Designing a minibinder against a TniQ family protein

The target, a TniQ family protein from an unclassified Leptolyngbya, or possibly one domain of it: MAGYLYRLRLQNAVSAPSSLSESLGLGIALNRWEKFRFNPFPTEEELALLSEFCGETVERLLESLPPEHERKRFMIDTLRLCAACCVEAPYHRLKWQFNSVEGCDRYKIRLLSRCPGCKKKFAIVSKLWTQGECSCGMLLTRMVKYQAKY

The starting minibinder, 93 residues long: MKLTERQKDLLFFAFMIALPRILEKYSKEDPKEVGMNSYLYYMAFEEFLETGDIDKLRENVKEIQKDSKNKEMGEDMLNVVDKLKKVVKKMQQ

Computed backbone of the complex, before any changes:
């Protein structure tokens, strides 16, 4: 079943992301991204367990969290990305969803919340990750030119 | 077994740190393949969060690996799943 579902998603991943999610009953799983919150913030015991799971030190986990004074703020619902980072490696980084993060710390440029070509918000399921382009055809490499220095 | 909403949030946070680290190791050679696989591994993980079925997650990761060109990335993902199994057991104690 699962192998069939993943092969089916591979066939449909670039054409109808929201439709595929609804057809397979995965809409609840995708909604987690929009509802993600740390309230209350992870305890030291919880961080130790997560460190064991992900293979990162507790110190590195803490570096991936917003500063303590920012921890009660909501994550941004709109998907944001650094196109330059995605050209290098085409996957989303969680830190881009923190309200306190103004830009990409690797390239010191502002994040994009919309495709500069078609002005539509980025979708979680999209050709960005598989083909390096928006559904409108605009390439990630071209999007980099629209990321202002901050 | 069922995961609490807190456990789902904690495991989601840790996975969003672990997955990119693994993907970065392989993305220079074949970034499009790595991108497609990252989406599939992420969706398998989200299904696990909703069902609590770790054995099914492992099966799904193996299936993705079988169909992928990058077997080494799949092995790293299986290692993550095996660590996840130990952590989930501790969370249930």
């Amino acid at each position: 079943m699962a192998g069939y579902l993943y092969r089916l998603r591979l066939q449909n991943a670039v054409s109808a992301p929201s439709s595929l999610s609804e057809s397979l009953g995965l809409g609840i799983a995708l909604n987690r991204w929009e509802k993600f919150r740390f309230n209350p913030f992870p305890t030291e015991e919880e961080l130790a367990l997560l460190s064991e799971f992900c293979g990162e030190t507790v110190e590195r986990l803490l570096e991936s969290l917003p500063p303590e004074h920012e921890r009660k703020r909501f994550m941004i619902d709109t998907l944001r990305l650094c196109a330059a980072c995605c050209v290098e490696a085409p996957y989303h980084r969680l830190k881009w969803q923190f309200n306190s993060v103004e830009g990409c710390d690797r390239y010191k440029i502002r994040l994009l919340s919309r495709c500069p070509g078609c002005k539509k918000k980025f979708a979680i399921v999209s050709k960005l990750w598989t083909q390096g382009e928006c559904s409108c055809g605009m390439l990630l490499t071209r999007m980099v030119k629209y990321q202002a220095k901050y | 077994m069922k995961l609490t909403e807190r456990q789902k949030d904690l495991l989601f946070f840790a996975f969003m740190i672990a997955l990119p680290r693994i993907l970065e190791k392989y993305s220079k050679e074949d970034p499009k393949e790595v991108g497609m696989n990252s989406y599939l591994y992420y969706m398998a993980f989200e299904e696990f969060l909703e069902t609590g079925d770790i054995d099914k997650l492992r099966e799904n990761v193996k299936e993705i690996q079988k169909d992928s060109k990058n077997k080494e990335m799949g092995e790293d993902m299986l290692n993550v799943v095996d660590k996840l199994k130990k952590v989930v057991k501790k969370m249930q104690q």

The site on the target combines helices and loops. It offers hydrophobic side chains such as L30, F36, F38, L50, F53 and L94, alongside charged ones such as R32, E46 and E56. All structures here are models, and computation alone decides whether a change strengthens, weakens or maintains binding. Each variant makes several replacements in the binder and is compared with the working design, the best so far.

The first variant combines F15->M, E50->L and K90->Y. The starting design has no reliable placement on the target, so the old residues have no known partners. The set is predicted to be neutral. The placement remains uncertain, and nothing is carried forward.

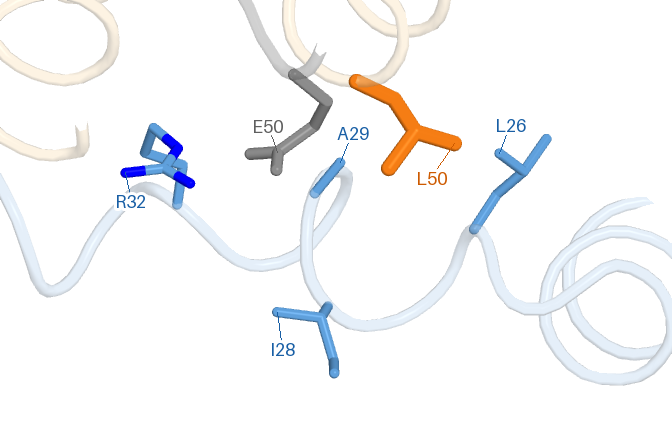
Binder E50->L with target L26, I28, A29 and R32; in close-ups the old side chain is gray, the new one orange and the target's residues blue. In every panel, a dashed line is a polar contact in that particular model; the description keeps to bonds found in a majority of the models.

Next come L11->K and G35->A, again with no contacts to assign to the old residues. This pair is expected to hurt and is dropped. The model still cannot place the binder, so contacts offer no explanation.

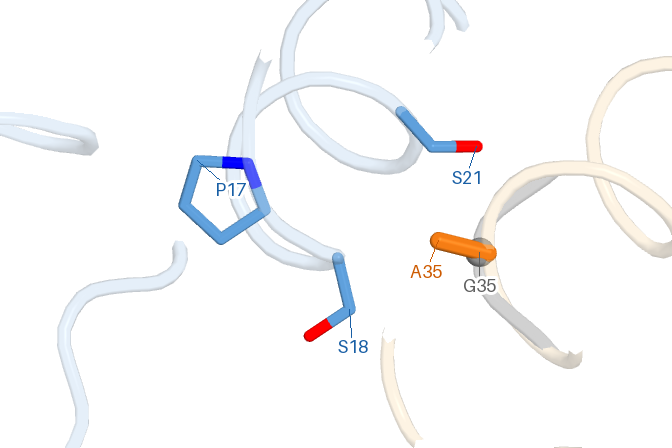
Binder G35->A with target P17, S18 and S21, the old binder laid onto the new pose.

Y42->H in the second helix and K83->R in the fourth are tried on the same unplaced binder. Together they are computed to be highly favorable, and a credible complex emerges. H42 rests against target I124, while R83 lies on target F53 and hydrogen-bonds to its backbone. Arginine's broad, hydrogen-bonding tip may help fix the binder in place, although the two replacements share the credit. This becomes the working design.

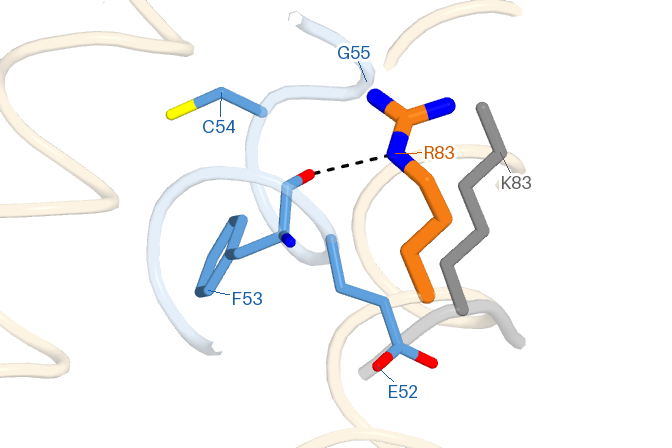
Binder K83->R with target E52, F53, C54 and G55.

The following variant makes E5->H, L10->M and L84->M. E5 forms a salt bridge with target R32, L10 sits among target F38, E46, L49 and L50, and L84 touches target F53. The predicted effect is neutral, so the working design stays. Both methionines keep the leucines' partners, as similarly sized hydrophobic residues often do. H5 loses the salt bridge, but binder E50 forms one with target R32, perhaps compensating.

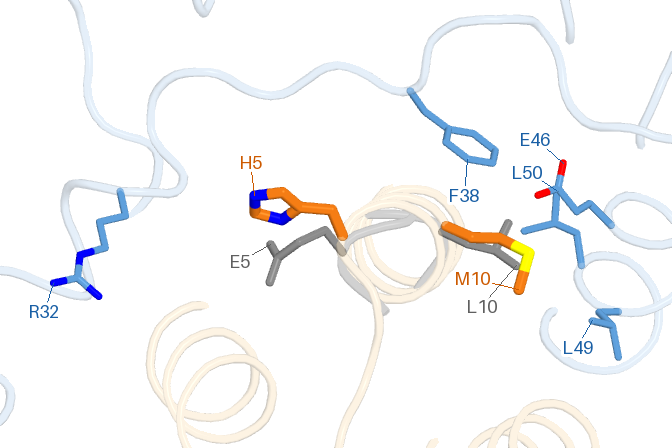
Binder L10->M and E5->H with target R32, F38, E46, L49 and L50.

F13->M is paired with M91->V. F13 nestles among target F38, L50, L65, F74, M75 and L94, and M91 touches target L49. The pair is predicted to be deleterious. V91 keeps its partner, but M13 retains only target F38 and F74, suggesting that a flexible chain fills this pocket less well than an aromatic ring.

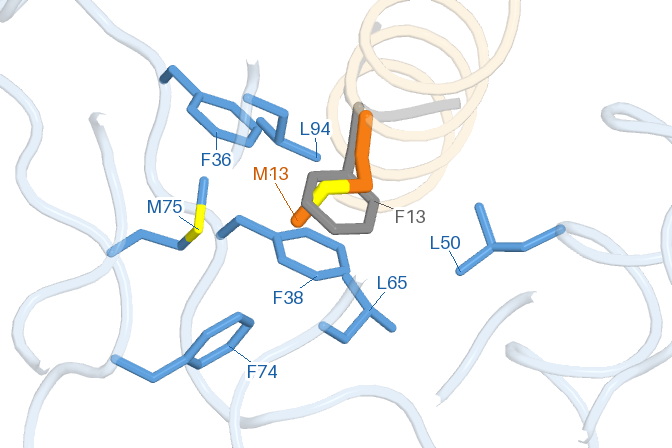
Binder F13->M with target F36, F38, L50, L65, F74, M75 and L94.

A14->G, P20->D and E47->K come next. A14 touches target F53, P20 lies against target Y91, and E47 grazes target L30. The combination is expected to help. The binder shifts: D20 meets target R93 and hydrogen-bonds to the backbone of target L94, K47 lies along target L26, and G14 makes only faint contact. Binder F13 also reaches target F98. A new polar anchor and closer seating of the first helix may both contribute. All three replacements join the working design.

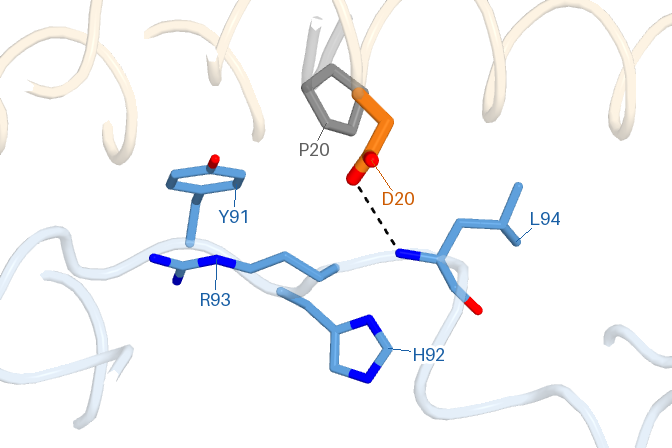
Binder P20->D with target Y91, H92, R93 and L94.

Another variant carries E5->W, K86->H and V87->Q. E5 pairs with target R32, K86 brushes target E52, and V87 contacts target L49, E52 and F53. The result is computed to be unfavorable. W5 leans on target R32 without a salt bridge, H86 has no lasting partner, and Q87 hydrogen-bonds to target E52 but leaves F53. Since an earlier variant tolerated losing E5, the lost hydrophobic contact at position 87 is a plausible cost.

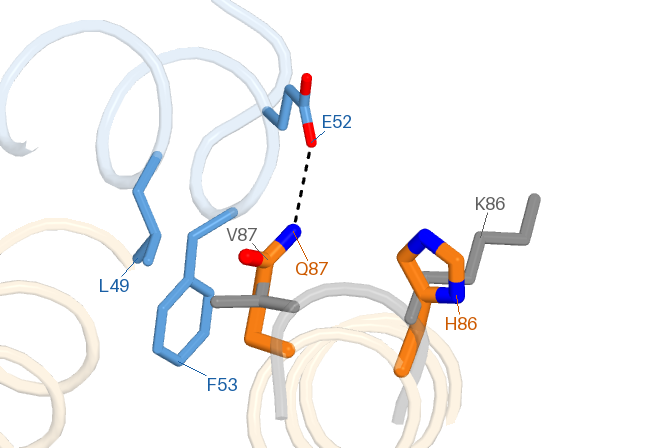
Binder V87->Q and K86->H with target L49, E52 and F53.

K8->Q is combined with F13->V. K8 lies near the like-charged target R32, and F13 fills its pocket, which now includes target F36 and F98. This variant is expected to hurt badly. Q8 removes the apparent repulsion, but V13 reaches only target F38. Leaving the pocket largely empty probably outweighs any electrostatic relief.

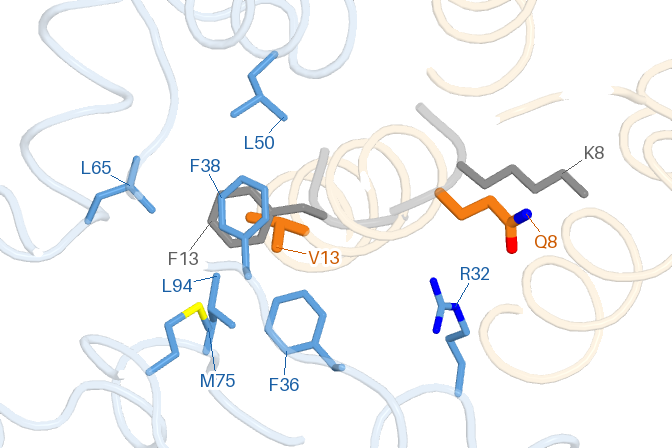
Binder F13->V and K8->Q with target R32, F36, F38, L50, L65, M75 and L94.

F13->I is tried with N60->S and L84->K. Besides the pocket residue F13, these replace N60, which skims target L24 and L26, and L84, which touches target F53. The prediction is strongly deleterious. I13 keeps target F36, F38, L50 and L94 but misses L65, F74, M75 and F98, so hydrophobicity alone seems insufficient. S60 loses contact, and K84 still meets target F53, bringing a charge where methionine was tolerated.

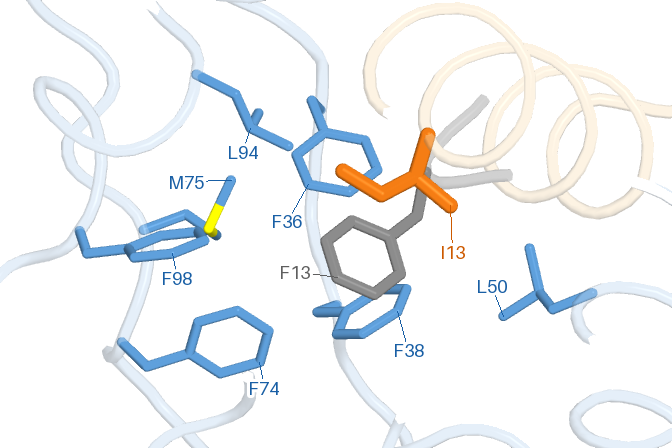
Binder F13->I with target F36, F38, L50, F74, M75, L94 and F98.

The next replacements are E24->F, L40->F and D67->N. E24 grazes target Y91, L40 contacts target P17, L20 and S21, and D67 touches target L20. Binding is expected to stay about the same, and the set is not kept. F40 holds only target L20, while F24 and N67 make marginal contacts. These positions appear forgiving, though the added rings find no new partners.

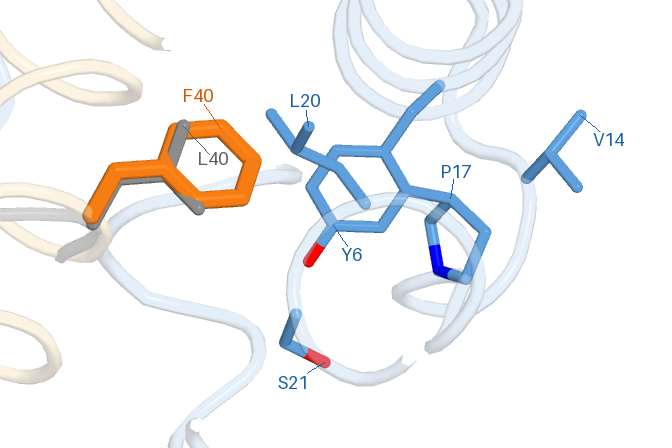
Binder L40->F with target Y6, V14, P17, L20 and S21.

R6->Y comes with I17->V and L49->F. R6 lies on target F38, hydrogen-bonds to the backbone of target N39 and P40, and forms a salt bridge with target E46. I17 contacts target C54 and L61, and binder L49 brushes target R32. The set is computed to be highly unfavorable. V17 keeps its partners and adds target L94, and F49 rests on target R32. Y6, however, engages only target E46, so losing arginine's charge and backbone bonds is a likely cause.

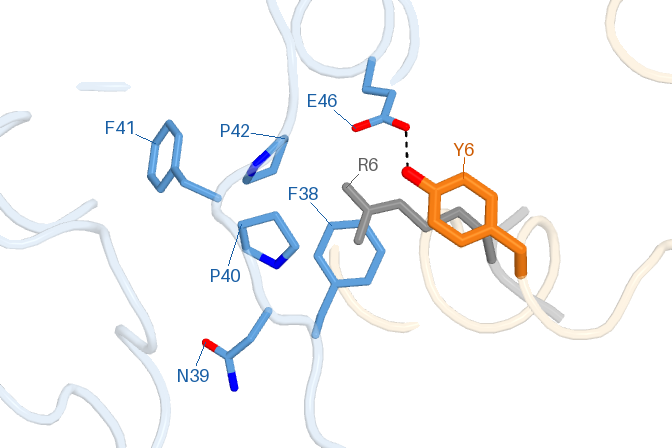
Binder R6->Y with target F38, N39, P40, F41, P42 and E46.

R6->Q is then tested with E63->F and K69->E. R6 has the network just described, E63 touches target L24, and K69, in a loop, has no regular partner. A large deleterious effect is predicted. The binder moves, F63 merely grazes target Y6, and E69 stays free. Q6 keeps only a hydrogen bond to target E46, again suggesting that a neutral polar group cannot stand in for arginine.

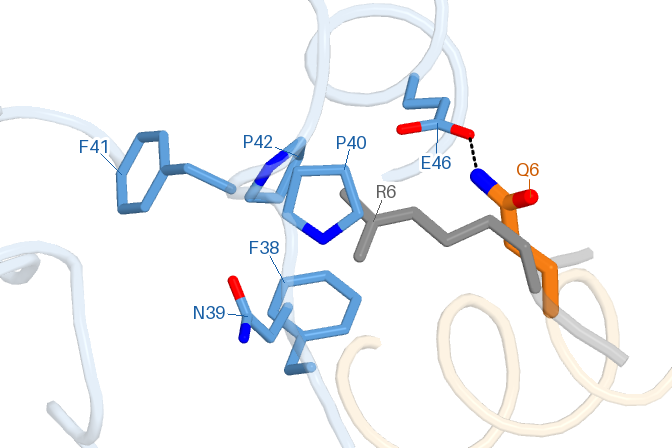
Binder R6->Q with target F38, N39, P40, F41, P42 and E46.

H42->Y, K47->E and R83->K restore three starting residues. H42 currently contacts target L30 and W33, K47 contacts target L26, and R83 lies against target F53 and G55, bonding to the F53 backbone. The reversal is expected to hurt greatly. In a shifted pose, Y42 touches target A29, E47 loses contact, and K83 stays beside target F53 without the hydrogen bond. Binder G14 and D20 evidently cannot sustain the predicted binding by themselves.

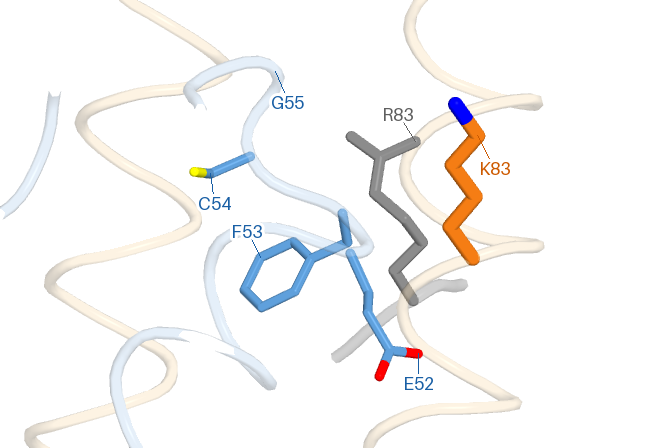
Binder R83->K with target E52, F53, C54 and G55.

G14->W, R21->T and M43->F follow. G14 lies just within reach of target L50, F53 and C54. R21 forms a salt bridge with target E56 and a hydrogen bond with target S64, and M43 runs along target L26 through L30. The combination is computed to be unfavorable. W14 contacts target L49, L50 and F53, but the binder shifts, T21 loses its partners, and F43 keeps only target L26 and L30. The bulky tryptophan may displace the helix, or the lost contacts may matter more.

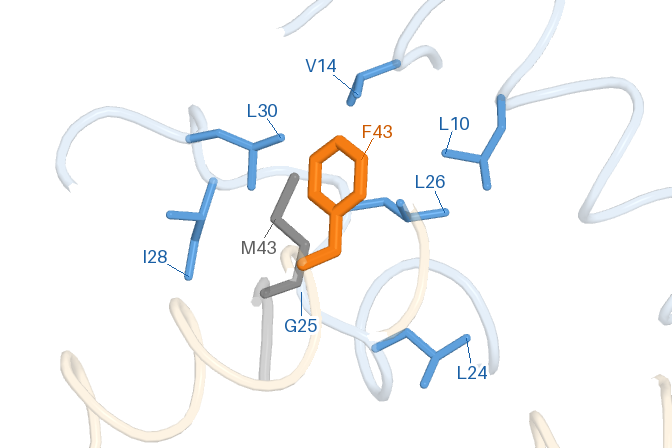
Binder M43->F with target L10, V14, L24, G25, L26, I28 and L30.

L10->W is joined by G35->I and R83->H. L10 sits among target F38, E46, L49 and L50, G35 skims target P90, and R83 bonds to the target F53 backbone. These are predicted to be strongly deleterious. The pose changes, with W10 reaching target P42 but leaving E46 and L49, and I35 meeting target P90 and Y91. H83, like lysine, lacks the backbone bond. Tryptophan may also be too large for a spot that accepted methionine.

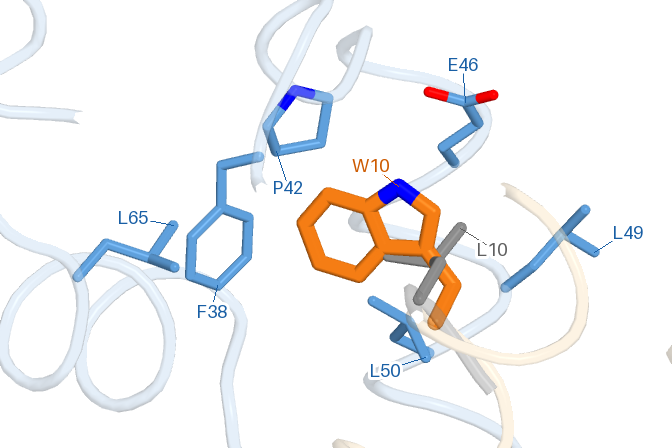
Binder L10->W with target F38, P42, E46, L49, L50 and L65.

D9->N, F13->Y and M16->I all fall in the first helix. D9 forms a salt bridge with target R32 and touches F36 and F38, F13 occupies its pocket, and M16 contacts target W33, F36 and L94. The computed effect is highly unfavorable. As the binder shifts, N9 trades the salt bridge for a hydrogen bond, and I16 keeps only target L94. Y13 bonds to target S64 but leaves F38, F74, M75 and F98, suggesting that its hydroxyl draws the ring out of position.

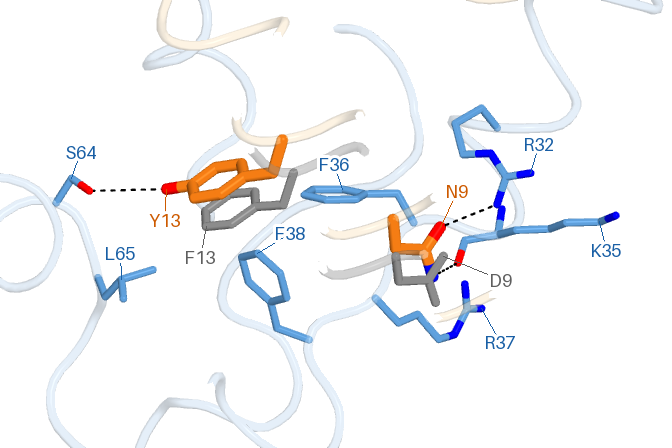
Binder F13->Y and D9->N with target R32, K35, F36, R37, F38, S64 and L65.

I17->T is tried with E33->A. I17 contacts target C54 and L61, while E33 has no consistent partner. The pair is expected to hurt substantially. T17 touches target E56 and L61 but leaves C54, A33 stays away from the target, and binder R6 loses its hold on target F38 and N39. A smaller, more polar residue at position 17 probably seats the helix less well, although an indirect effect of A33 is possible.

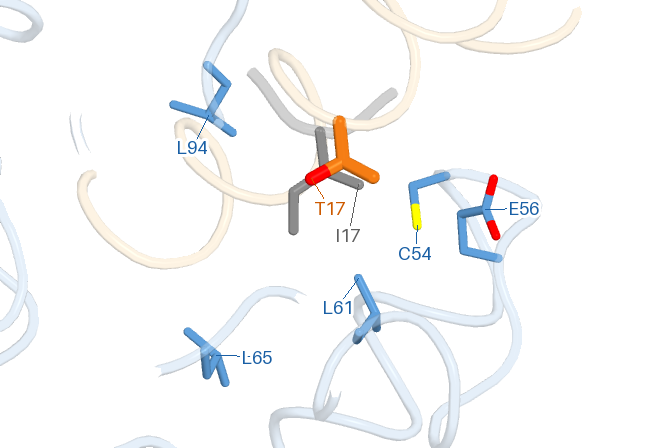
Binder I17->T with target C54, E56, L61, L65 and L94.

The best design overall carries A14->G, P20->D, Y42->H, E47->K and K83->R. It has a confidently modelled interface and is predicted to bind far better than the start.

Its sequence is: MKLTERQKDLLFFGFMIALDRILEKYSKEDPKEVGMNSYLYHMAFEKFLETGDIDKLRENVKEIQKDSKNKEMGEDMLNVVDRLKKVVKKMQQ

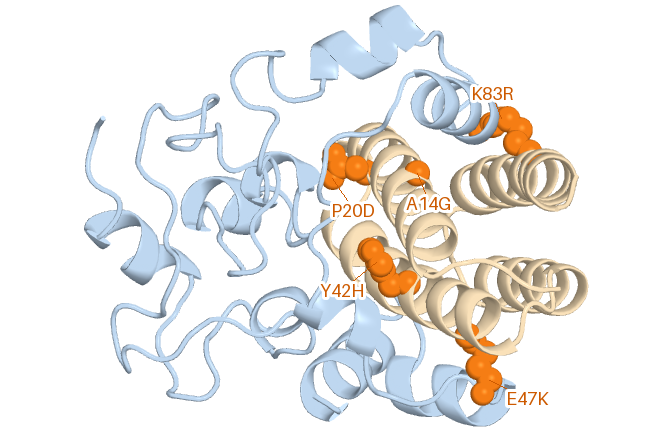
The final complex, with the target pale blue, the binder pale orange and side chains that differ from the start as orange spheres.

For this target, the predictions favor a first helix that combines close hydrophobic fit with polar anchors. Binder position 13 is best served by phenylalanine, filling the pocket around target F36, F38, L50, L65 and F74. Every variant with another residue there fared worse, though none changed it alone. Nearby, the models favor leucine or methionine at binder position 10, methionine at 16 and isoleucine at 17. Around this core, binder R6 holds target E46 and the N39 and P40 backbone, D9 pairs with target R32, D20 bonds to the target L94 backbone, and R21 pairs with target E56.

In the second helix, the predictions favor H42, M43 and K47 along the target stretch from L26 to W33. In the fourth, they favor R83 at the target F53 backbone, with hydrophobic residues at binder positions 84 and 87 against its ring. They argue against shrinking F13 or I17, replacing the anchoring arginines, or placing tryptophan at binder positions 10 or 14.